Engineering an antibody Fv against a Nocardiaceae beta-sandwich protein

The target, an LtfC/p132/Gp6 beta-sandwich domain-containing protein from Nocardiaceae, was represented by this sequence: MKSYGLGWSPHRNHINLYTGADWILERTNPDGIFPPGTSIEIKWENGQTWPGSIDGDTVSWRVESATVALVPDQTEFTIWVRYPNAETSTTDDYPWIIGAARYQK

The starting antibody Fv comprised these heavy-chain (HC) and light-chain (LC) variable domains: VH: QVQLVQSGAEVKKPGASVKVSCKGSGYTFIYTDMHWVRQAPGQRLEWIGEIDPEDGETKYNQKFKGRVTLTVDISASTAYMELSSLRSEDTAVYYCARSPPPYGPSPNGVIWGQGTLVTVSS VL: DVVMTQSPLSLPVTPGEPASISCRSSQSLDDSDGDRYLNWYLQKPGQSPQLLIYGHSNRASGVPDRFSGSGSGTDFTLKISRVEAEDVGVYYCMQDSEDTYTFGQGTKVEIK

Predicted complex (target, then binder):
């Protein structure tokens, strides 16, 4: 996996899905506790949004199989990390991962 | 509170070497590459190289290859840049900067040290 | 090596007026996925560089929306819609399309 270098760019990857299965993921912030007001969401090109749950330094998803089923194979997504920005009274939005759904056997 | 704190200013004579340190805190040191960049007075920023602290792998700007060595001390969360055979043209502020972490979301992105002035004069 | 060329090198501005900085690369910064490896840094007087724009048009954390980036291929632009006193400093474009990183000459923005 390439380093971001002295800039930022999203990682390109897939979200692996299984027909009939829940989708569960957990990731830890390597810089510690997320700032209050941080949101992390998976935004699918078909209009679905899977919000992540943040607890301390960890973001997690538990997406029920019926909701997973609303995302067709090869649907594109971006996982957005949005930090509060007191200077602008908005958020700083970073595309963390970009890719497509990939259904497994 | 992610921080990079660099060692103090140095005055060197031509032909000597200098070793600048950069201590990281508030993050997991081995997850991000460390870069070194310099800026001579009135000049543009110039990338020197990078080191992956996990395995010590380095990449250098060709201009500096042969004179620069990047190392890390993981246990001290500290990166080092050593520049040898110094010339007056090497007078510059030397910065360390860490890349954004690749494994998971981070609010901090690229973090720069405060800079270390290295003066090379006879 | 990718050469980065900025213009103008000096840009005196009146507060409240727009400013525009141009950056040209010696080769395309686009990749096959449409990503554009051009970043903008601001170095305020006496400070370390700070990332302003990444991926040609995305504002970094804490950057006001009066800053915008655009461009593709070899030609990129940073715009400040209404310059404020705290915007003074040297602006650098920087490419990260290869395993090396090169900066432009810098554009010094100052209040006239």

In the starting model, target Gly5, Leu6 and Gly7 lay between the two antibody chains. CDR-H3 reached hydrophobic target residues, including Phe34, Ile40 and Trp96, through HC Pro105, while salt bridges joined HC Arg98 to target Asp31 and LC Asp35 to target Arg12. Numbering is sequential along each chain and follows no antibody scheme.

All structures and binding outcomes here were predicted by computer, not measured. Each step was made on, and compared with, the best sequence so far, called the working design. Mutations were carried forward only where stated.

Step 1 combined HC p.Ser99Tyr and HC p.Pro107Tyr in CDR-H3. The serine had hydrogen-bonded to the backbone of target Gly5, and the proline had rested against target Pro35 and Tyr83. Predicted affinity fell, and the complex could not be modelled reliably. A ring at HC position 99 may have crowded the target backbone, although losing the proline could also have mattered.

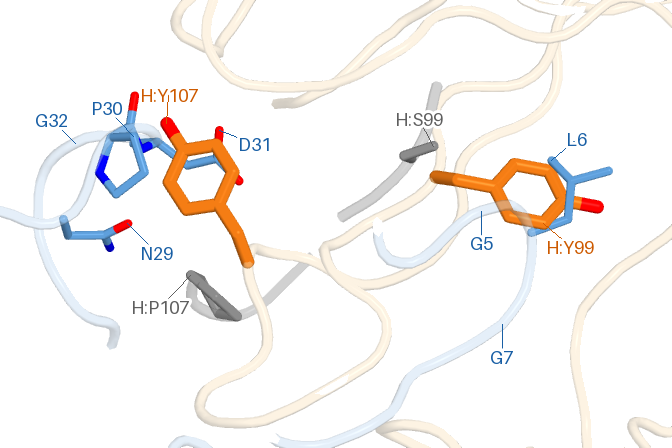
HC p.Ser99Tyr and p.Pro107Tyr are overlaid on the earlier pose near target Gly5 and Asp31, with old side chains gray, new ones orange and target residues blue. Dashes in these pictures mark polar contacts in a single prediction; the description keeps to bonds found in a majority of the models.

Step 2 paired HC p.Asp33Ala in CDR-H1 with HC p.Tyr103Arg in CDR-H3. The aspartate had hydrogen-bonded to target Ser3, and the tyrosine had touched target Met1. Predicted affinity stayed about the same. The alanine only grazed target Ser3 and the arginine target Pro30, while HC Thr28 gained a backbone hydrogen bond to that proline. Neither original side chain appeared essential.

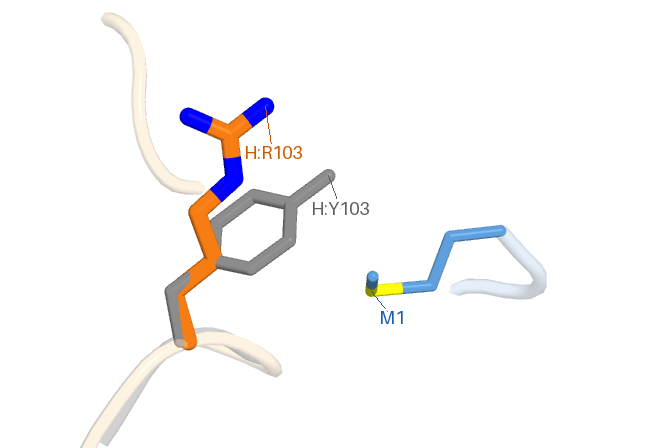
HC p.Tyr103Arg is shown with target Met1.

In step 3, LC p.Tyr54Phe removed the hydroxyl from a framework ring lying against target Trp8, Tyr94 and Pro95. The modelled interaction was essentially unchanged. Phenylalanine kept the same neighbours, suggesting that the ring supplied the useful contact.

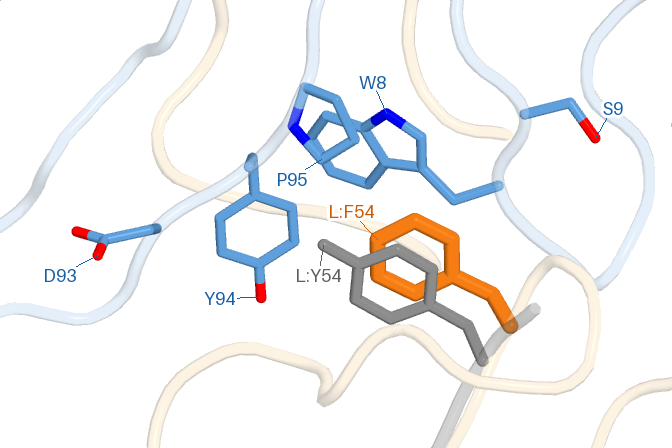
LC p.Tyr54Phe is shown beside target Trp8, Tyr94 and Pro95.

Step 4 introduced HC p.Ala97Leu at the base of CDR-H3, where alanine had just brushed target Leu6. The mutation was predicted to impair binding, and no dependable pose emerged. The space beside target Leu6 was perhaps too tight for a larger, branched side chain.

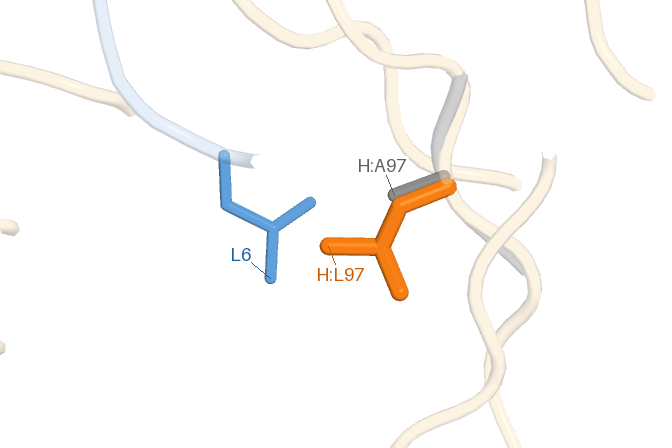
HC p.Ala97Leu is overlaid on the earlier pose beside target Leu6.

Step 5 joined HC p.Ser99Phe to LC p.Asp99Arg in CDR-L3. The serine had bonded to the backbone of target Gly5, whereas the aspartate had no consistent target partner. The modelled interaction got weaker, with the antibody's placement uncertain. Crowding at HC position 99 was again plausible, but could not be separated from the LC charge reversal.

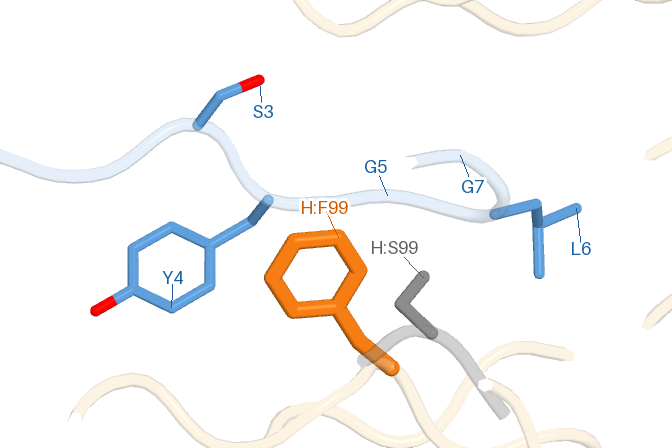
HC p.Ser99Phe is shown with target Ser3 through Gly7.

Step 6 tested HC p.Pro100Thr in CDR-H3 with LC p.Asn39Met in CDR-L1. The proline had contacted target Tyr4 and Trp8, and the asparagine had skimmed target Gly7 and Trp8. Predicted affinity held level. Threonine hydrogen-bonded to the backbone of target Gly5 and Gly7, and methionine met target Gly7. Among other shifts, however, HC Ser99 lost its bond to target Gly5, so gains and losses may have cancelled.

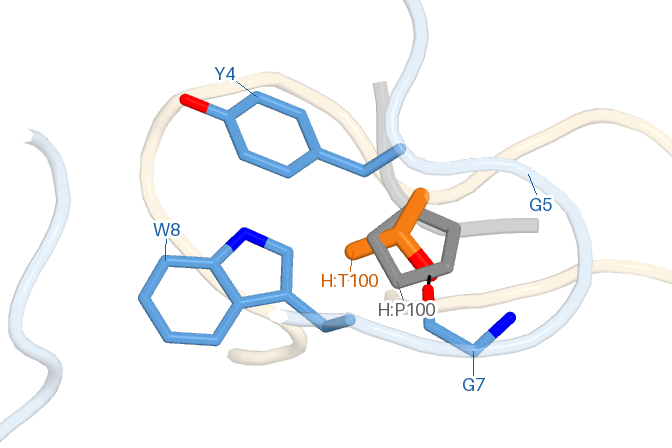
HC p.Pro100Thr is shown among target Tyr4, Gly5, Gly7 and Trp8.

Step 7 made LC p.Tyr101Phe in CDR-L3, where tyrosine had lain against target Gly5. No clear change in affinity was predicted. Phenylalanine touched both target Gly5 and Leu6, so the hydroxyl seemed dispensable here.

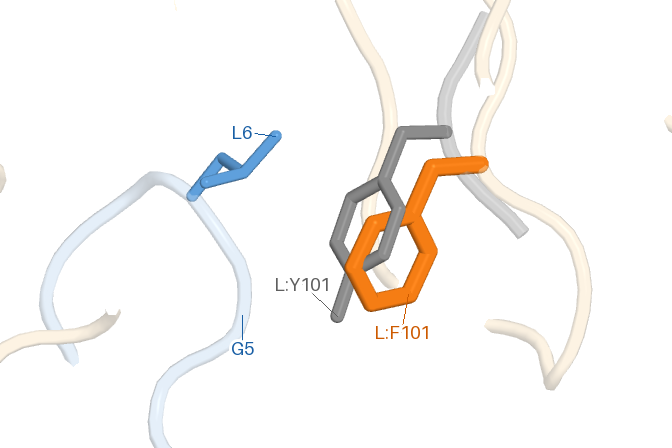
LC p.Tyr101Phe is shown beside target Gly5 and Leu6.

In step 8, HC p.Asp33Asn and HC p.Tyr103Asp replaced the partners of target Ser3 and Met1, respectively. The modelled interaction remained about as strong. Asparagine made only glancing contact with target Met1 and Ser3, as did the new aspartate with target Arg27, while HC Glu50 and Glu57 picked up target Met1. Tolerance of either charge at HC position 103 suggested that the tyrosine contributed little.

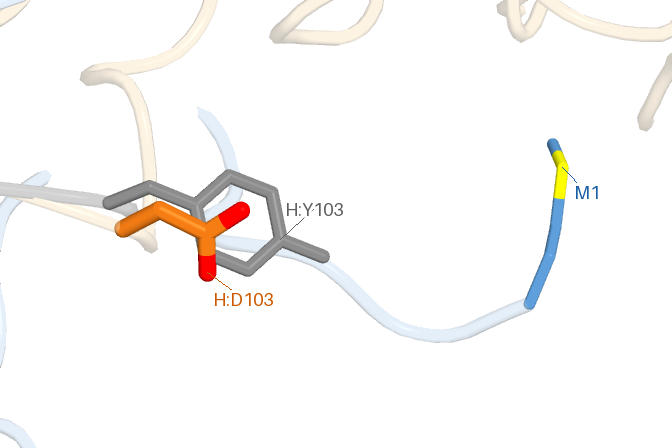
HC p.Tyr103Asp is shown with target Met1.

Step 9 applied HC p.Tyr103Phe alone, altering the ring that had touched target Met1. Predicted affinity rose, and the variant became the working design. The phenylalanine occupied a different site, among target Thr28, Asn29, Pro30, Phe34, Ile40, Val59 and Trp96, and its backbone hydrogen-bonded to target Tyr83. HC Pro105 moved from target Phe34 and Ile40 to Trp8 and Tyr94. Removing the hydroxyl probably let the ring enter a largely hydrophobic pocket where a polar group would be costly to bury.

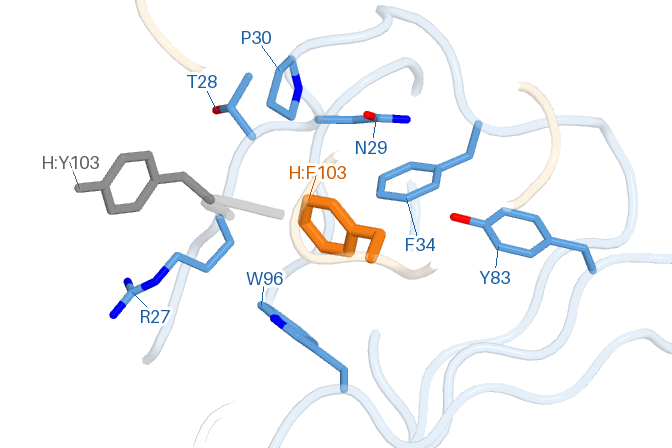
HC p.Tyr103Phe is shown near target Pro30, Phe34, Tyr83 and Trp96, with the old binder overlaid on the new pose.

Step 10 placed HC p.Tyr27Asp in CDR-H1, where the tyrosine had leaned on target Asp31. Predicted affinity fell sharply, and no reliable complex was obtained. The mutation removed an aromatic surface and probably set one negative charge against another.

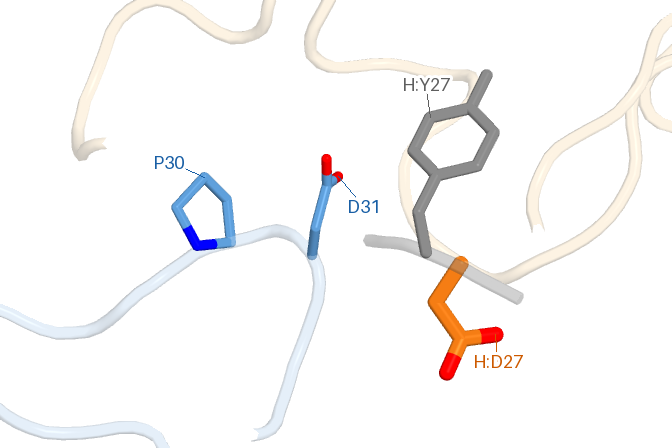
HC p.Tyr27Asp is shown beside target Pro30 and Asp31.

In step 11, HC p.Phe103Lys replaced the ring lodged among target Phe34, Ile40 and Trp96. The change was expected to reduce affinity. Lysine merely brushed target Arg27, and HC Pro105 returned to target Phe34 and Trp96. The pocket apparently excluded a charged group, even on a long aliphatic side chain.

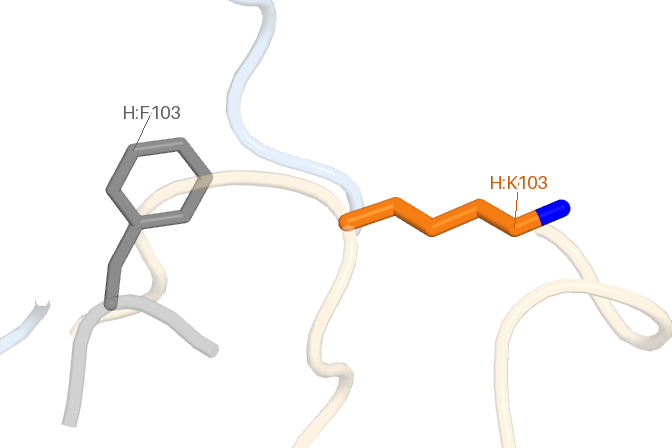
HC p.Phe103Lys is shown with the old binder overlaid on the new pose and no target residue near enough to draw.

Step 12 introduced HC p.Pro105Met at the CDR-H3 residue resting on target Trp8 and Tyr94. The modelled interaction weakened, leaving the pose in doubt. Since methionine is also nonpolar, proline's compact shape or its restraint of the backbone may have been what mattered.

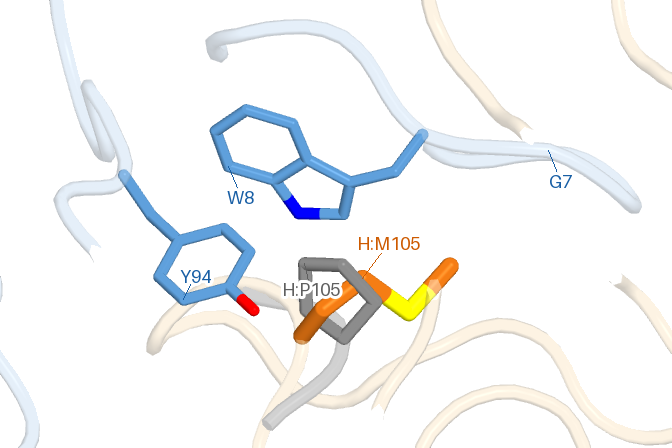
HC p.Pro105Met is shown with target Gly7, Trp8 and Tyr94.

Step 13 made HC p.Pro101His in the same loop. This proline had touched target Pro30 and hydrogen-bonded through its backbone to target Trp8. Predicted affinity dropped, and new contacts could not be assigned with confidence. A larger, polar ring may have fitted poorly or disturbed the loop leading to HC Phe103.

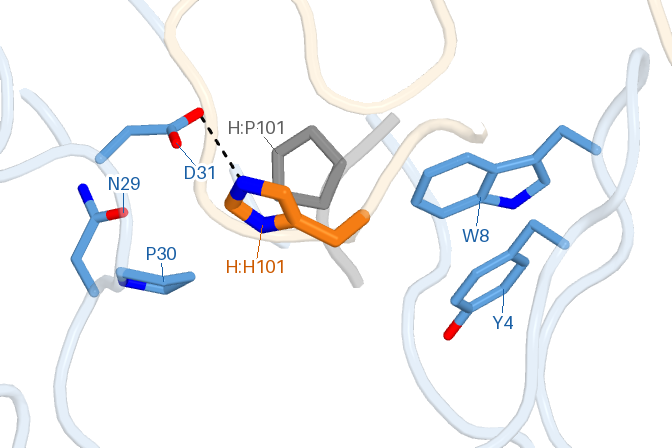
HC p.Pro101His is shown near target Trp8, Pro30 and Asp31.

Step 14 combined HC p.Tyr27Leu and HC p.Ser99Arg, changing the ring beside target Asp31 and the serine bonded to the backbone of target Gly5. The pair was predicted to impair binding severely and gave no trustworthy pose. Lost aromatic contact and crowding were both consistent with earlier steps, but their shares remained unknown.

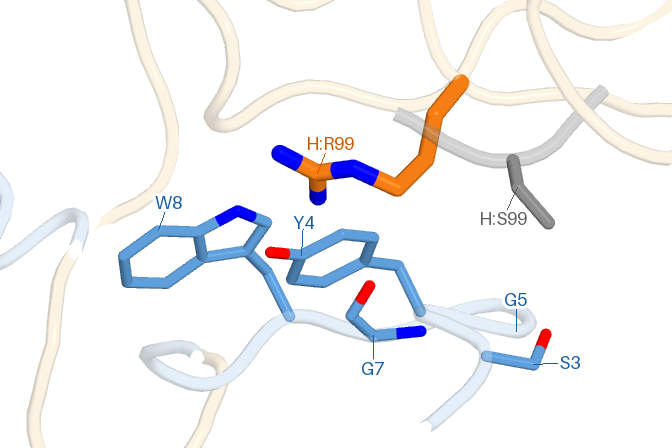
HC p.Ser99Arg is overlaid on the earlier pose near target Tyr4, Gly5 and Trp8.

Step 15 brought together LC p.Asp35Tyr in CDR-L1 and LC p.Tyr101Leu in CDR-L3. The aspartate had formed a salt bridge with target Arg12, and the tyrosine had contacted target Gly5. The modelled interaction got stronger, and both mutations entered the working design. LC Tyr35 hydrogen-bonded to the backbone of target Trp8 and covered target Ser9 and Pro10, while LC Leu101 met target Gly5 and Leu6. HC Glu50 also gained a bond to target Ser3. A closer fit along the target's N-terminal segment may have outweighed the lost salt bridge, though neither mutation was tested alone.

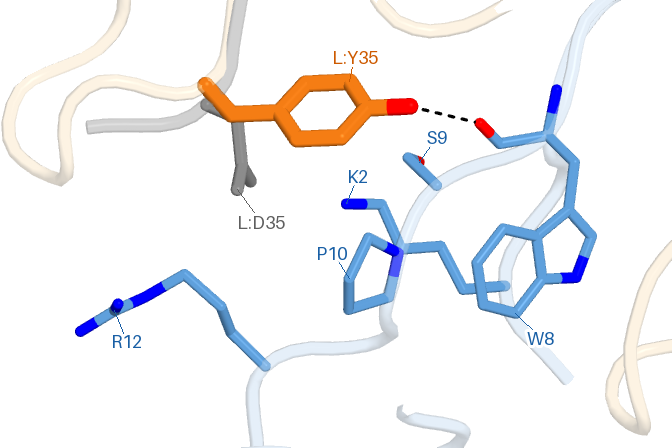
LC p.Asp35Tyr is shown with target Trp8, Ser9, Pro10 and Arg12.

In step 16, HC p.Phe103Asp replaced the pocket ring, whose contacts now extended to target Arg27 and Val81. Predicted affinity fell. Aspartate scarcely reached target Arg27 and Trp96, and HC Thr28 and Thr32 lost their packing against target Pro30. Together with the lysine result, this suggested that neither charge could substitute for a buried nonpolar ring.

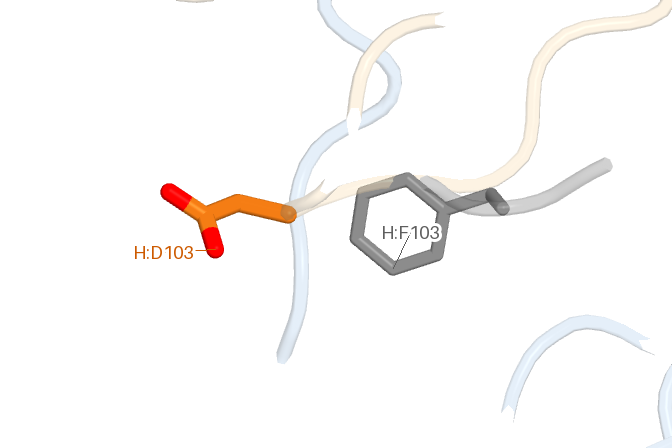
HC p.Phe103Asp is shown with the old binder overlaid on the new pose and no target residue within drawing range.

Step 17 tested HC p.Ser106Gly in CDR-H3. The serine had lain against target Tyr83 and Tyr94, with its backbone hydrogen-bonded to the former. The mutation was expected to enhance affinity greatly and was kept in the working design. Glycine itself made no persistent target contact, but HC Pro101 now touched target Asp31 and LC Tyr54 touched target Gly7. These contacts hardly explained so large a gain. Glycine may have allowed a backbone conformation that relieved strain in the loop.

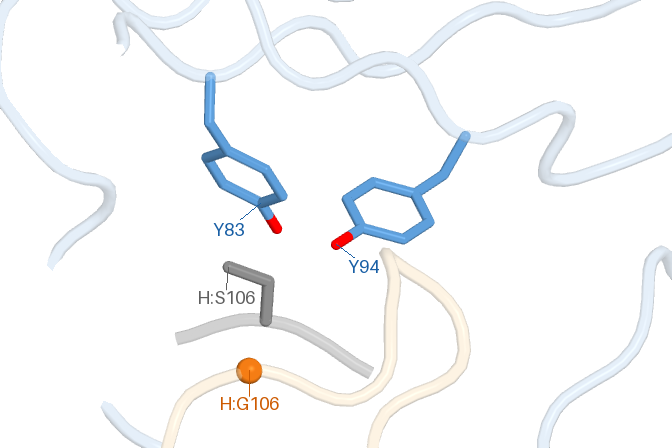
HC p.Ser106Gly is shown beside target Tyr83 and Tyr94.

Step 18 introduced HC p.Tyr31Asn in CDR-H1, where the ring had spanned target Thr28 and Pro30. The modelled interaction became much weaker. Asparagine kept only the contact with target Pro30, and HC Pro102 lost its packing against target Trp96. The broad ring had probably covered this surface, and perhaps steadied CDR-H3, in a way a small amide could not.

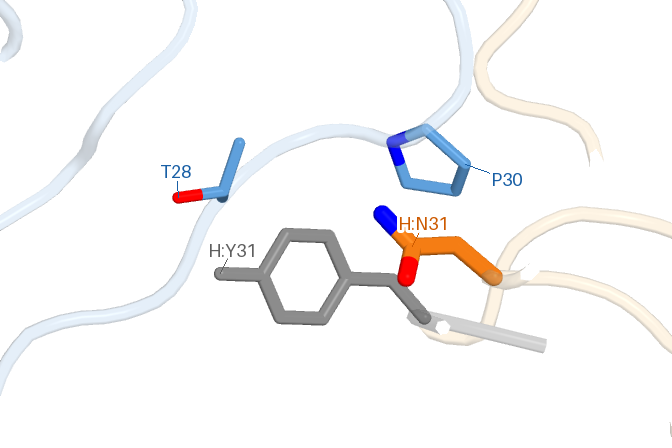
HC p.Tyr31Asn is shown beside target Thr28 and Pro30.

The best design overall was the one from step 17, with predicted affinity far above that of the starting antibody. It carried HC p.Tyr103Phe, HC p.Ser106Gly, LC p.Asp35Tyr and LC p.Tyr101Leu, and its interface was modelled with confidence.

Its sequence was: VH: QVQLVQSGAEVKKPGASVKVSCKGSGYTFIYTDMHWVRQAPGQRLEWIGEIDPEDGETKYNQKFKGRVTLTVDISASTAYMELSSLRSEDTAVYYCARSPPPFGPGPNGVIWGQGTLVTVSS VL: DVVMTQSPLSLPVTPGEPASISCRSSQSLDDSDGYRYLNWYLQKPGQSPQLLIYGHSNRASGVPDRFSGSGSGTDFTLKISRVEAEDVGVYYCMQDSEDTLTFGQGTKVEIK

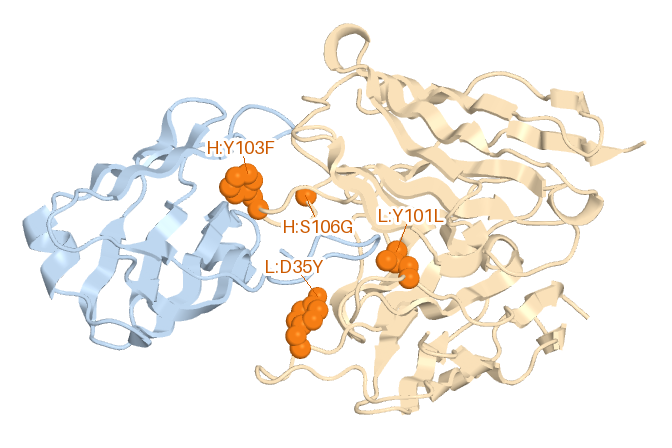
The whole final complex is shown with the target pale blue, the binder pale orange and side chains that differ from the start as orange spheres.

Against this target, the predictions favored a nonpolar aromatic ring at HC position 103, filling the pocket lined by target Phe34, Ile40, Val59, Val81 and Trp96. Around that anchor they favored prolines at HC positions 101 and 105 and glycine at HC position 106, probably for loop shape as well as contact. Target Thr28, Pro30 and Asp31 were best served by the aromatic HC Tyr27 and Tyr31, with HC Arg98 supplying a positive partner for the aspartate. Along the target's N-terminal segment, the preferred model offered hydrogen bonds to the backbone and nonpolar packing around target Leu6, with LC Tyr35 and Leu101 supported as a pair.

The predictions argued against a hydroxyl or a charge at HC position 103, an acid at HC position 27, a small amide at HC position 31 and added bulk at HC position 97. They also favored keeping HC Ser99 small, though less certainly, because its larger replacements always came with another mutation.